Shaping an antibody interface on an IrrE N-terminal-like domain

The target is an IrrE N-terminal-like domain-containing protein from Erysipelotrichaceae, possibly one domain of a longer chain. Its site spans strands and adjoining loops, where lysines and glutamates surround a tyrosine and a valine.

Target sequence: MKLPKKLYICGIKFEIVEKPVICKGDTGLTRGLVNFLNDTIEIDSELSDDRKVQVLIHECLHAIFDLSGNTEICTDEKAVQSIATAVYCTLKENNLLSFL

The binder is an antibody Fv, numbered sequentially along each chain. Its residues are labelled HC (heavy chain) or LC (light chain), and unlabelled residues are the target's.

Starting design: VH: QVQLQQPGADLVRPGVSVKLSCKASGYTFTDHIMNWVKQRPGQGLEWIGMIIPSLDVPRLSQKFKDKATLTVDKSSSTAYMQLSSPTSEDSAVYYCAREHKKHSAFEYWGQGTLVTVSA VL: DIVLTQSPASLTVSLGQRATISCRASKSLGDYLHNDLEWYQQKPGQPPKLLIYRATNLQSGIPARFSGSGSRTDFTLTINPVEADDVATYYCQQDLDYPETFGGGTKLEIK

All structures and binding outcomes here are computed predictions, and none comes from an assay. Each trial edits the parent sequence, the best design so far, and is compared with it. Edits carry forward only where stated.

In trial 1, LC R54→Y in CDR-L2 with LC Y98→H in CDR-L3 is expected to reduce affinity sharply. In the parent sequence, LC R54 lies against Y8 and hydrogen-bonds to it, while LC Y98 rests on K5 and hydrogen-bonds to E15. The shorter histidine may fail to span that pair, but the variant cannot be placed reliably on the target, so its contacts are unknown.

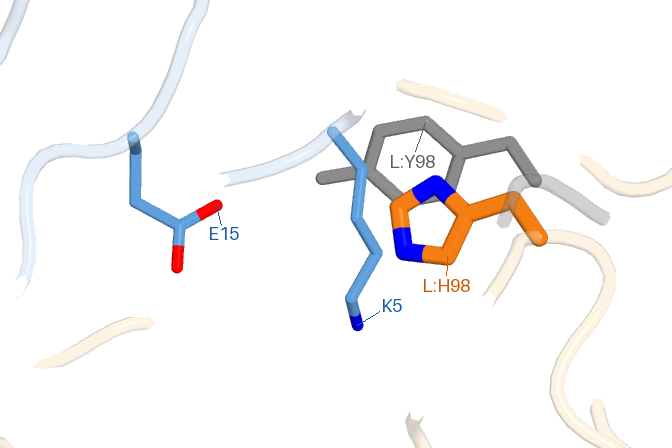
LC Y98→H beside K5 and E15, with the old side chain gray, the new one orange and target residues blue. The close-ups each come from a single predicted structure, whose polar contacts are dashed; some don't hold up in repeat predictions, and the text doesn't count them.

Trial 2 pairs HC S54→K and HC L55→T in CDR-H2 and is computed to be unfavorable. The serine hydrogen-bonds to N38, and the leucine covers V17 and T40. No dependable binding geometry emerges, though threonine plausibly offers V17 too little nonpolar surface.

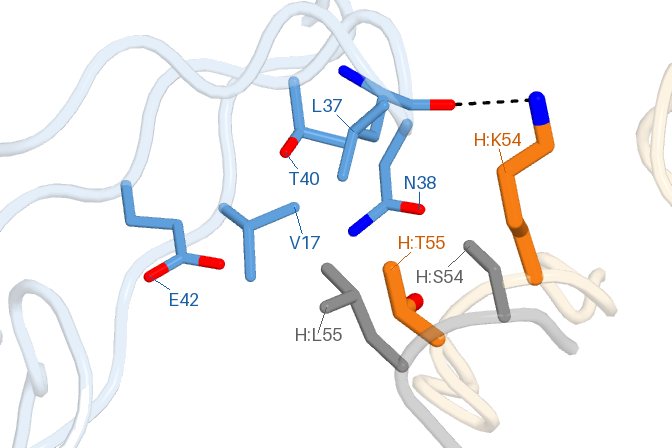
HC L55→T and HC S54→K near V17, N38 and T40.

Trial 3 combines HC L55→N, HC K102→E in CDR-H3 and LC E100→F in CDR-L3, and is strongly unfavorable by computation. The variant's position is uncertain. It gives up the leucine over V17 and the salt bridge from LC E100 to K5, whereas HC K102 bonds to Y8 through backbone atoms that glutamate also has.

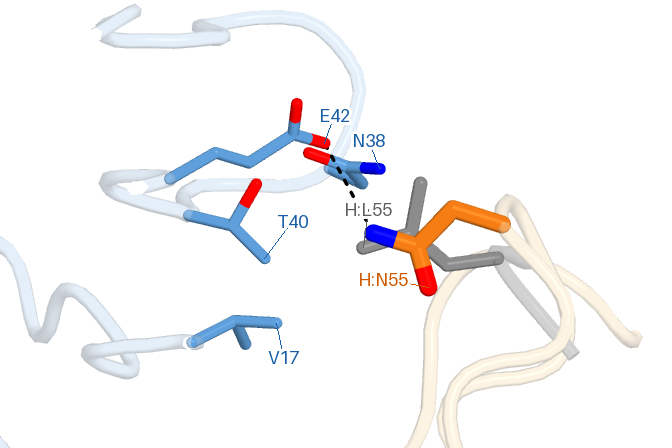
HC L55→N near V17, N38 and T40.

In trial 4, HC L55→E, HC S104→T in CDR-H3, LC Y32→F in CDR-L1 and LC R54→Y are expected to reduce affinity greatly. No convincing complex results. Glutamate would put charge against nonpolar V17, and threonine's methyl might disturb the serine's hydrogen bonds to K6 and K13. The LC R54 bond to Y8 is also at stake, while LC Y32 has no lasting contact to lose.

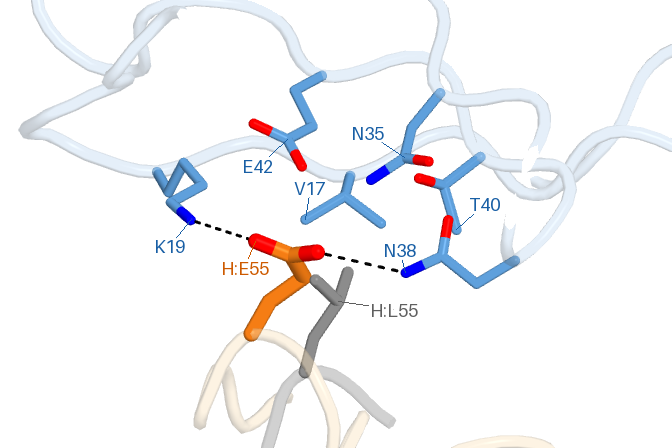
HC L55→E near V17, T40 and E42.

Trial 5, with HC I33→H in CDR-H1, LC G30→L in CDR-L1 and LC L96→D in CDR-L3, is computed to be very unfavorable. The isoleucine leans on E15, the leucine grazes K5, and the glycine makes no regular contact. The variant's placement is unresolved, and these modest contacts do not explain so large a loss.

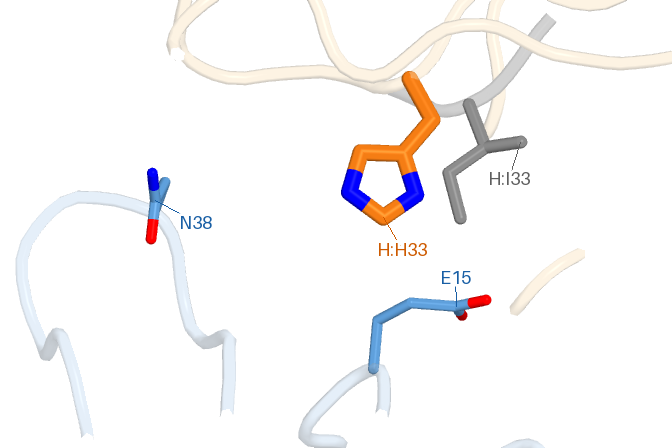
HC I33→H near E15 and N38.

Trial 6 makes HC I33→L, LC G30→R, LC Y32→H and, in CDR-L3, LC D97→Y, and is expected to reduce affinity severely. Again the geometry is uncertain. Besides reshaping the side chain against E15, it adds positive charge and removes an acid near K2 and K5, which may suit a lysine-rich surface poorly.

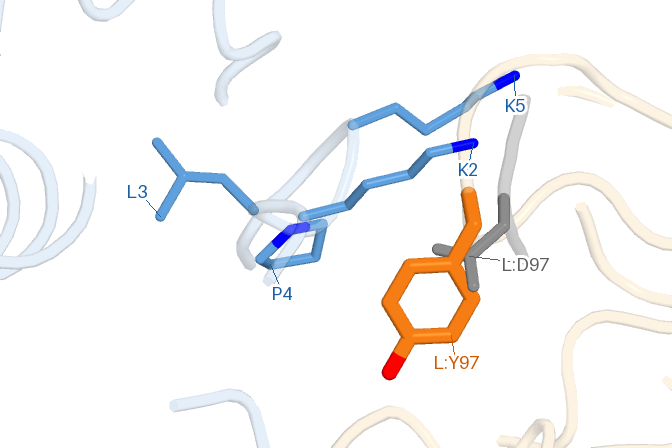
LC D97→Y near K2 and K5.

In trial 7, HC S54→T alone is computed to be neutral. Threonine retains the hydroxyl, and both the hydrogen bond and the packing with N38 persist. The extra methyl appears to fit without adding anything.

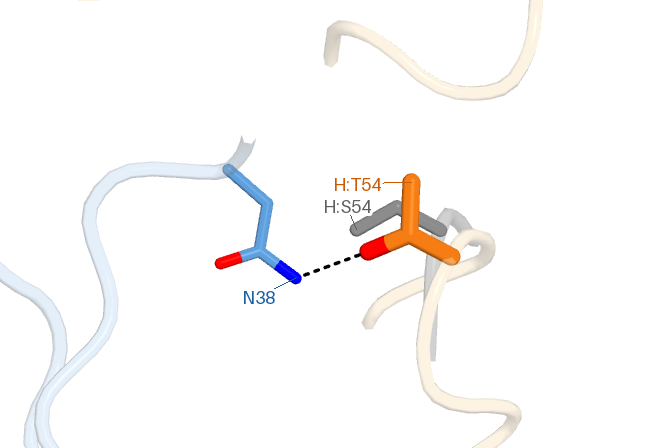
HC S54→T beside N38.

Trial 8 brings together HC I33→L, HC K102→N, LC D97→R and LC Y98→Q, and is computed to be highly unfavorable. No trustworthy arrangement is found. Arginine could repel K2 and K5, and glutamine lacks the ring that lies on K5, but the HC edits beside E15 and Y8 may also contribute.

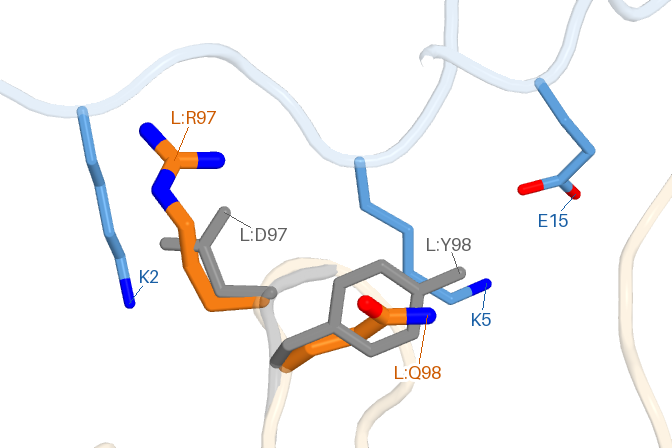
LC Y98→Q and LC D97→R near K2, K5 and E15, with the variant laid onto the parent sequence's pose.

In trial 9, HC R59→L in CDR-H2 with LC Y98→L is expected to reduce affinity substantially. The variant has no well-defined placement. Because the arginine has no stable target contact here, suspicion falls on losing the tyrosine's ring against K5 and its hydroxyl toward E15.

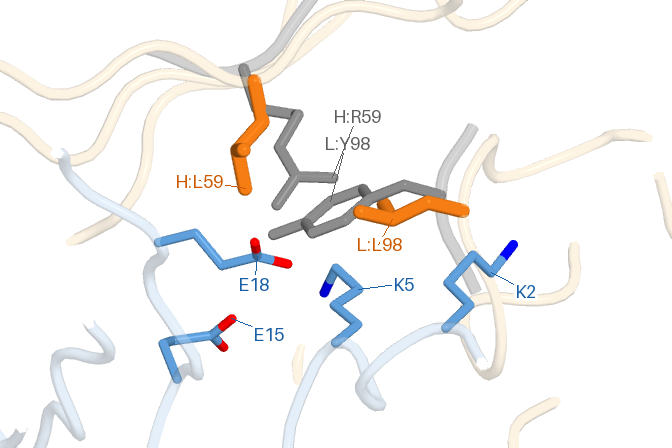
LC Y98→L and HC R59→L near K2, K5, E15 and E18.

Trial 10, LC L96→A, is expected to leave affinity about unchanged. Both side chains only skim K5, so the leucine's bulk seems dispensable.

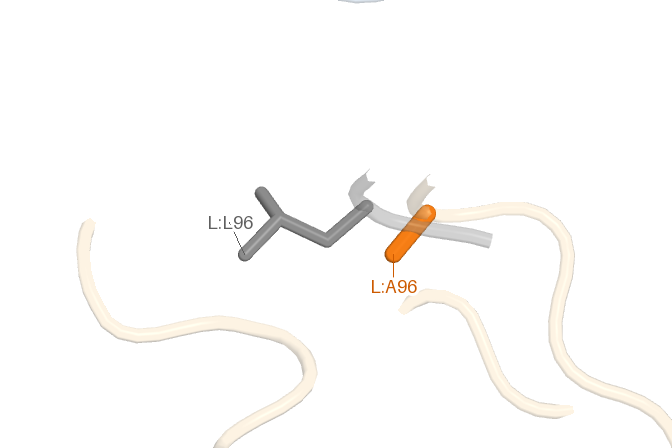
LC L96→A, with no target residue close enough to be drawn.

LC D97→E, in trial 11, is likewise computed to be neutral. The longer acid keeps the charge and remains at the fringe of K2 and K5.

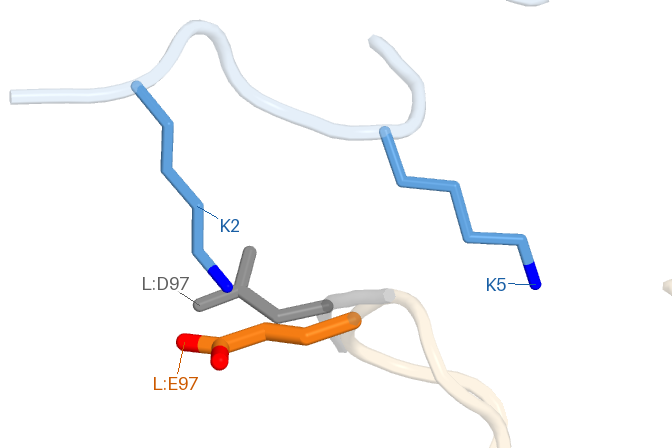
LC D97→E near K2 and K5.

Trial 12 pairs HC S104→N with LC L96→Y and is expected to enhance affinity. Asparagine keeps the hydrogen bond to K6 and rests against K13 instead of bonding to it, while HC E99 in CDR-H3 loses its salt bridge to K13. The tyrosine brushes K6 as well as K5. The amide may fit better among these lysines, but the contacts do not clearly explain the gain. Both edits enter the parent sequence.

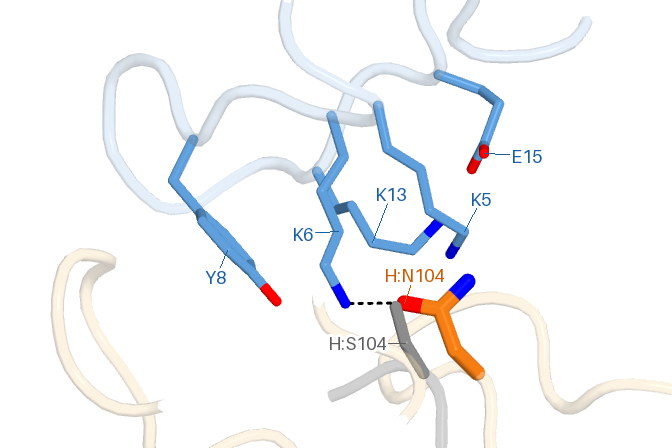
HC S104→N among K6, Y8, K13 and E15.

In trial 13, HC L55→F with LC Y32→M and LC L33→A in CDR-L1 is computed to be unfavorable. Both LC positions touch Y8 in the current parent sequence, and both let go. Phenylalanine stays on V17 and E42 but trades T40 for K19, while HC V57 leaves V17 and HC S54 loses its bond to N38. New contacts from HC K101 to N38 and LC D36 to Y8 apparently cannot offset the thinner cover on Y8 and V17.

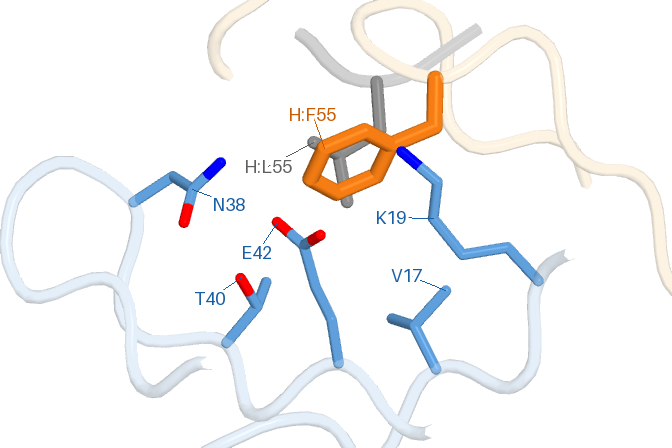
HC L55→F near V17, K19, T40 and E42.

Trial 14 joins HC I52→M and HC P58→A in CDR-H2 with HC K102→E, and is computed to be favorable. Flexible methionine keeps the V17 contact and extends to T40. Position HC 58 stays off the target, and HC 102 still only grazes K13, although an acid should suit that neighbor better. The gain comes despite lost contacts from HC I33 to E15, HC S54 to N38 and HC N104 to K13. All three edits carry forward.

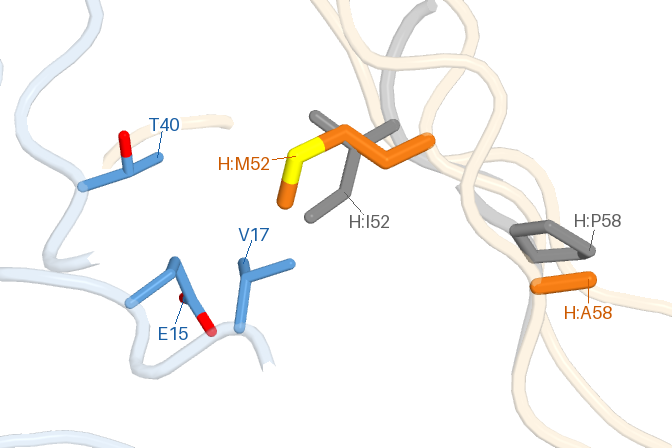
HC I52→M and HC P58→A near E15, V17 and T40.

In trial 15, HC V57→W in CDR-H2 is expected to enhance affinity on its own. Valine touches V17 and K19, whereas tryptophan lies on V17 and hydrogen-bonds to the backbone of E18. LC E100 also gains packing against K5. Indole offers a broad nonpolar face and an NH donor, which probably suits a strand presenting both a valine and an accessible backbone. The edit is kept.

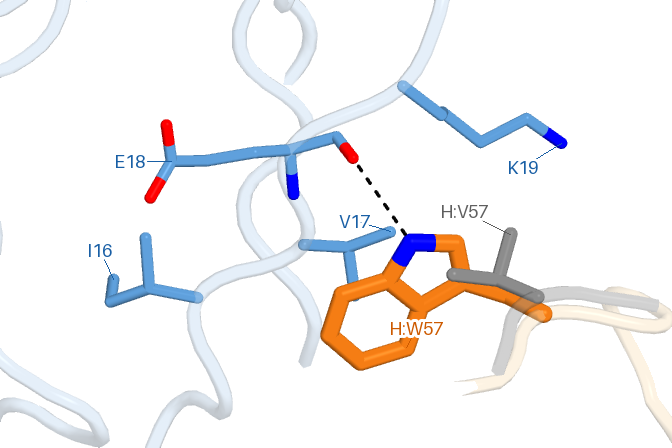
HC V57→W beside V17, E18 and K19.

Trial 16, with HC L55→V and the CDR-L3 edits LC D95→N and LC E100→N, is expected to reduce affinity. Valine still meets V17 and adds a backbone hydrogen bond with K19, and LC N100 swaps packing on K5 for a hydrogen bond. However, LC N95 keeps only its backbone bond to K5, losing the salt bridge and backbone bond to K6. The LC D97 salt bridge to K2 and HC M52 contact with T40 also disappear. Weaker charge pairing is a likely cause.

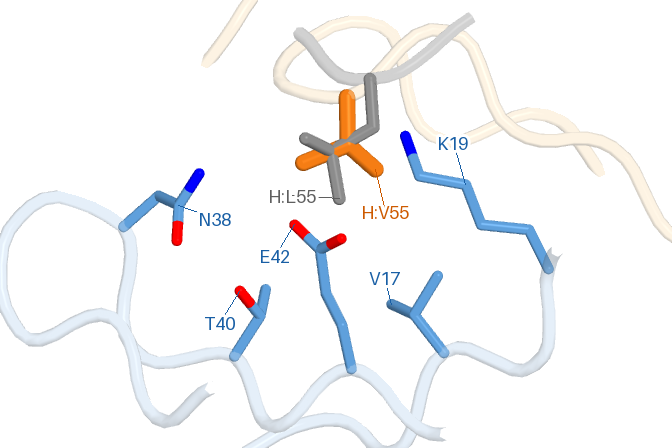
HC L55→V near V17, K19 and T40.

In trial 17, HC E107→D in CDR-H3, LC G30→A and LC D31→I in CDR-L1, and LC E100→Q are together computed to be favorable. The first two positions remain clear of the target. Isoleucine reaches Y8, where the aspartate had no consistent contact, and glutamine preserves the packing on K5 without a charge. LC Y32 gains G11 and LC H34 hydrogen-bonds to Y8, while HC M52 loses a contact with E15. Fuller enclosure of Y8 plausibly explains the gain, and all four edits are kept.

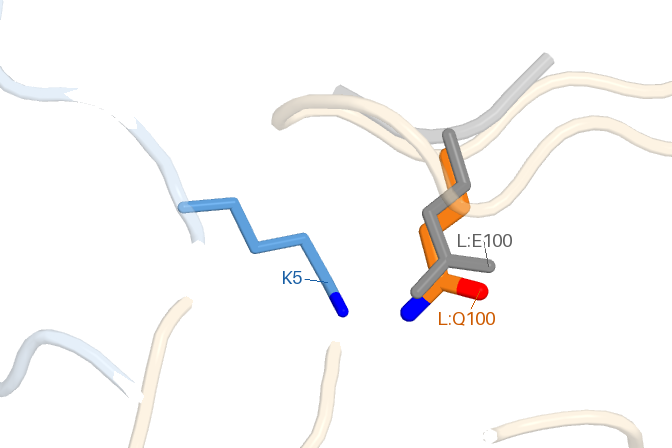
LC E100→Q beside K5.

The trial 17 design is the best overall, with a confidently modelled interface and predicted affinity far above the start. It carries HC I52→M, V57→W, P58→A, K102→E, S104→N and E107→D, together with LC G30→A, D31→I, L96→Y and E100→Q.

Final design: VH: QVQLQQPGADLVRPGVSVKLSCKASGYTFTDHIMNWVKQRPGQGLEWIGMIMPSLDWARLSQKFKDKATLTVDKSSSTAYMQLSSPTSEDSAVYYCAREHKEHNAFDYWGQGTLVTVSA VL: DIVLTQSPASLTVSLGQRATISCRASKSLAIYLHNDLEWYQQKPGQPPKLLIYRATNLQSGIPARFSGSGSRTDFTLTINPVEADDVATYYCQQDYDYPQTFGGGTKLEIK

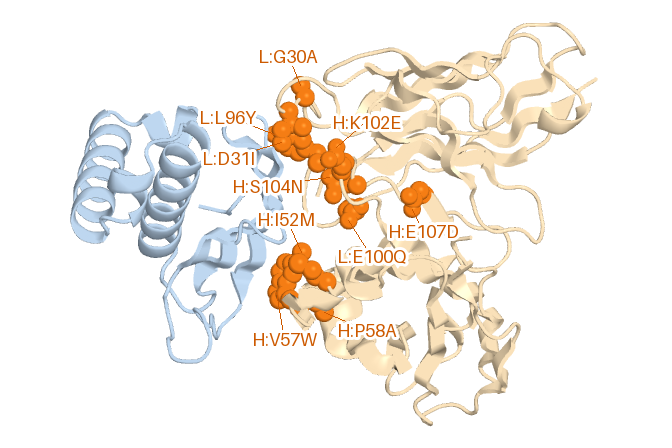
The whole final complex, with the target pale blue, the binder pale orange and side chains that differ from the start as orange spheres.

The predictions favor generous cover of two target residues. V17 takes large hydrophobic side chains, HC M52, L55 and W57, with the tryptophan also bonding to the E18 backbone and HC R59 pairing with the E18 side chain. Y8 takes nonpolar and aromatic neighbors, LC I31, Y32 and H34, with hydrogen bonds from LC H34 and R54.

The target's lysines call for acids and polar partners: LC D36 and D95 for K6, LC D97 for K2, and the HC N104 amide between K6, K13 and E15. The backbone of HC K101 and E102 also bonds to K13. K5 is held by packing from LC Y98 and Q100, so a charge at LC 100 appears optional.

The predictions argue against neutralizing LC D95, placing positive charge near K2 and K5, stripping cover from Y8, or replacing HC I33, HC L55, LC R54 or LC Y98. These cautions are inferences from combined edits. The firmest single lesson is the computed benefit of tryptophan at HC 57.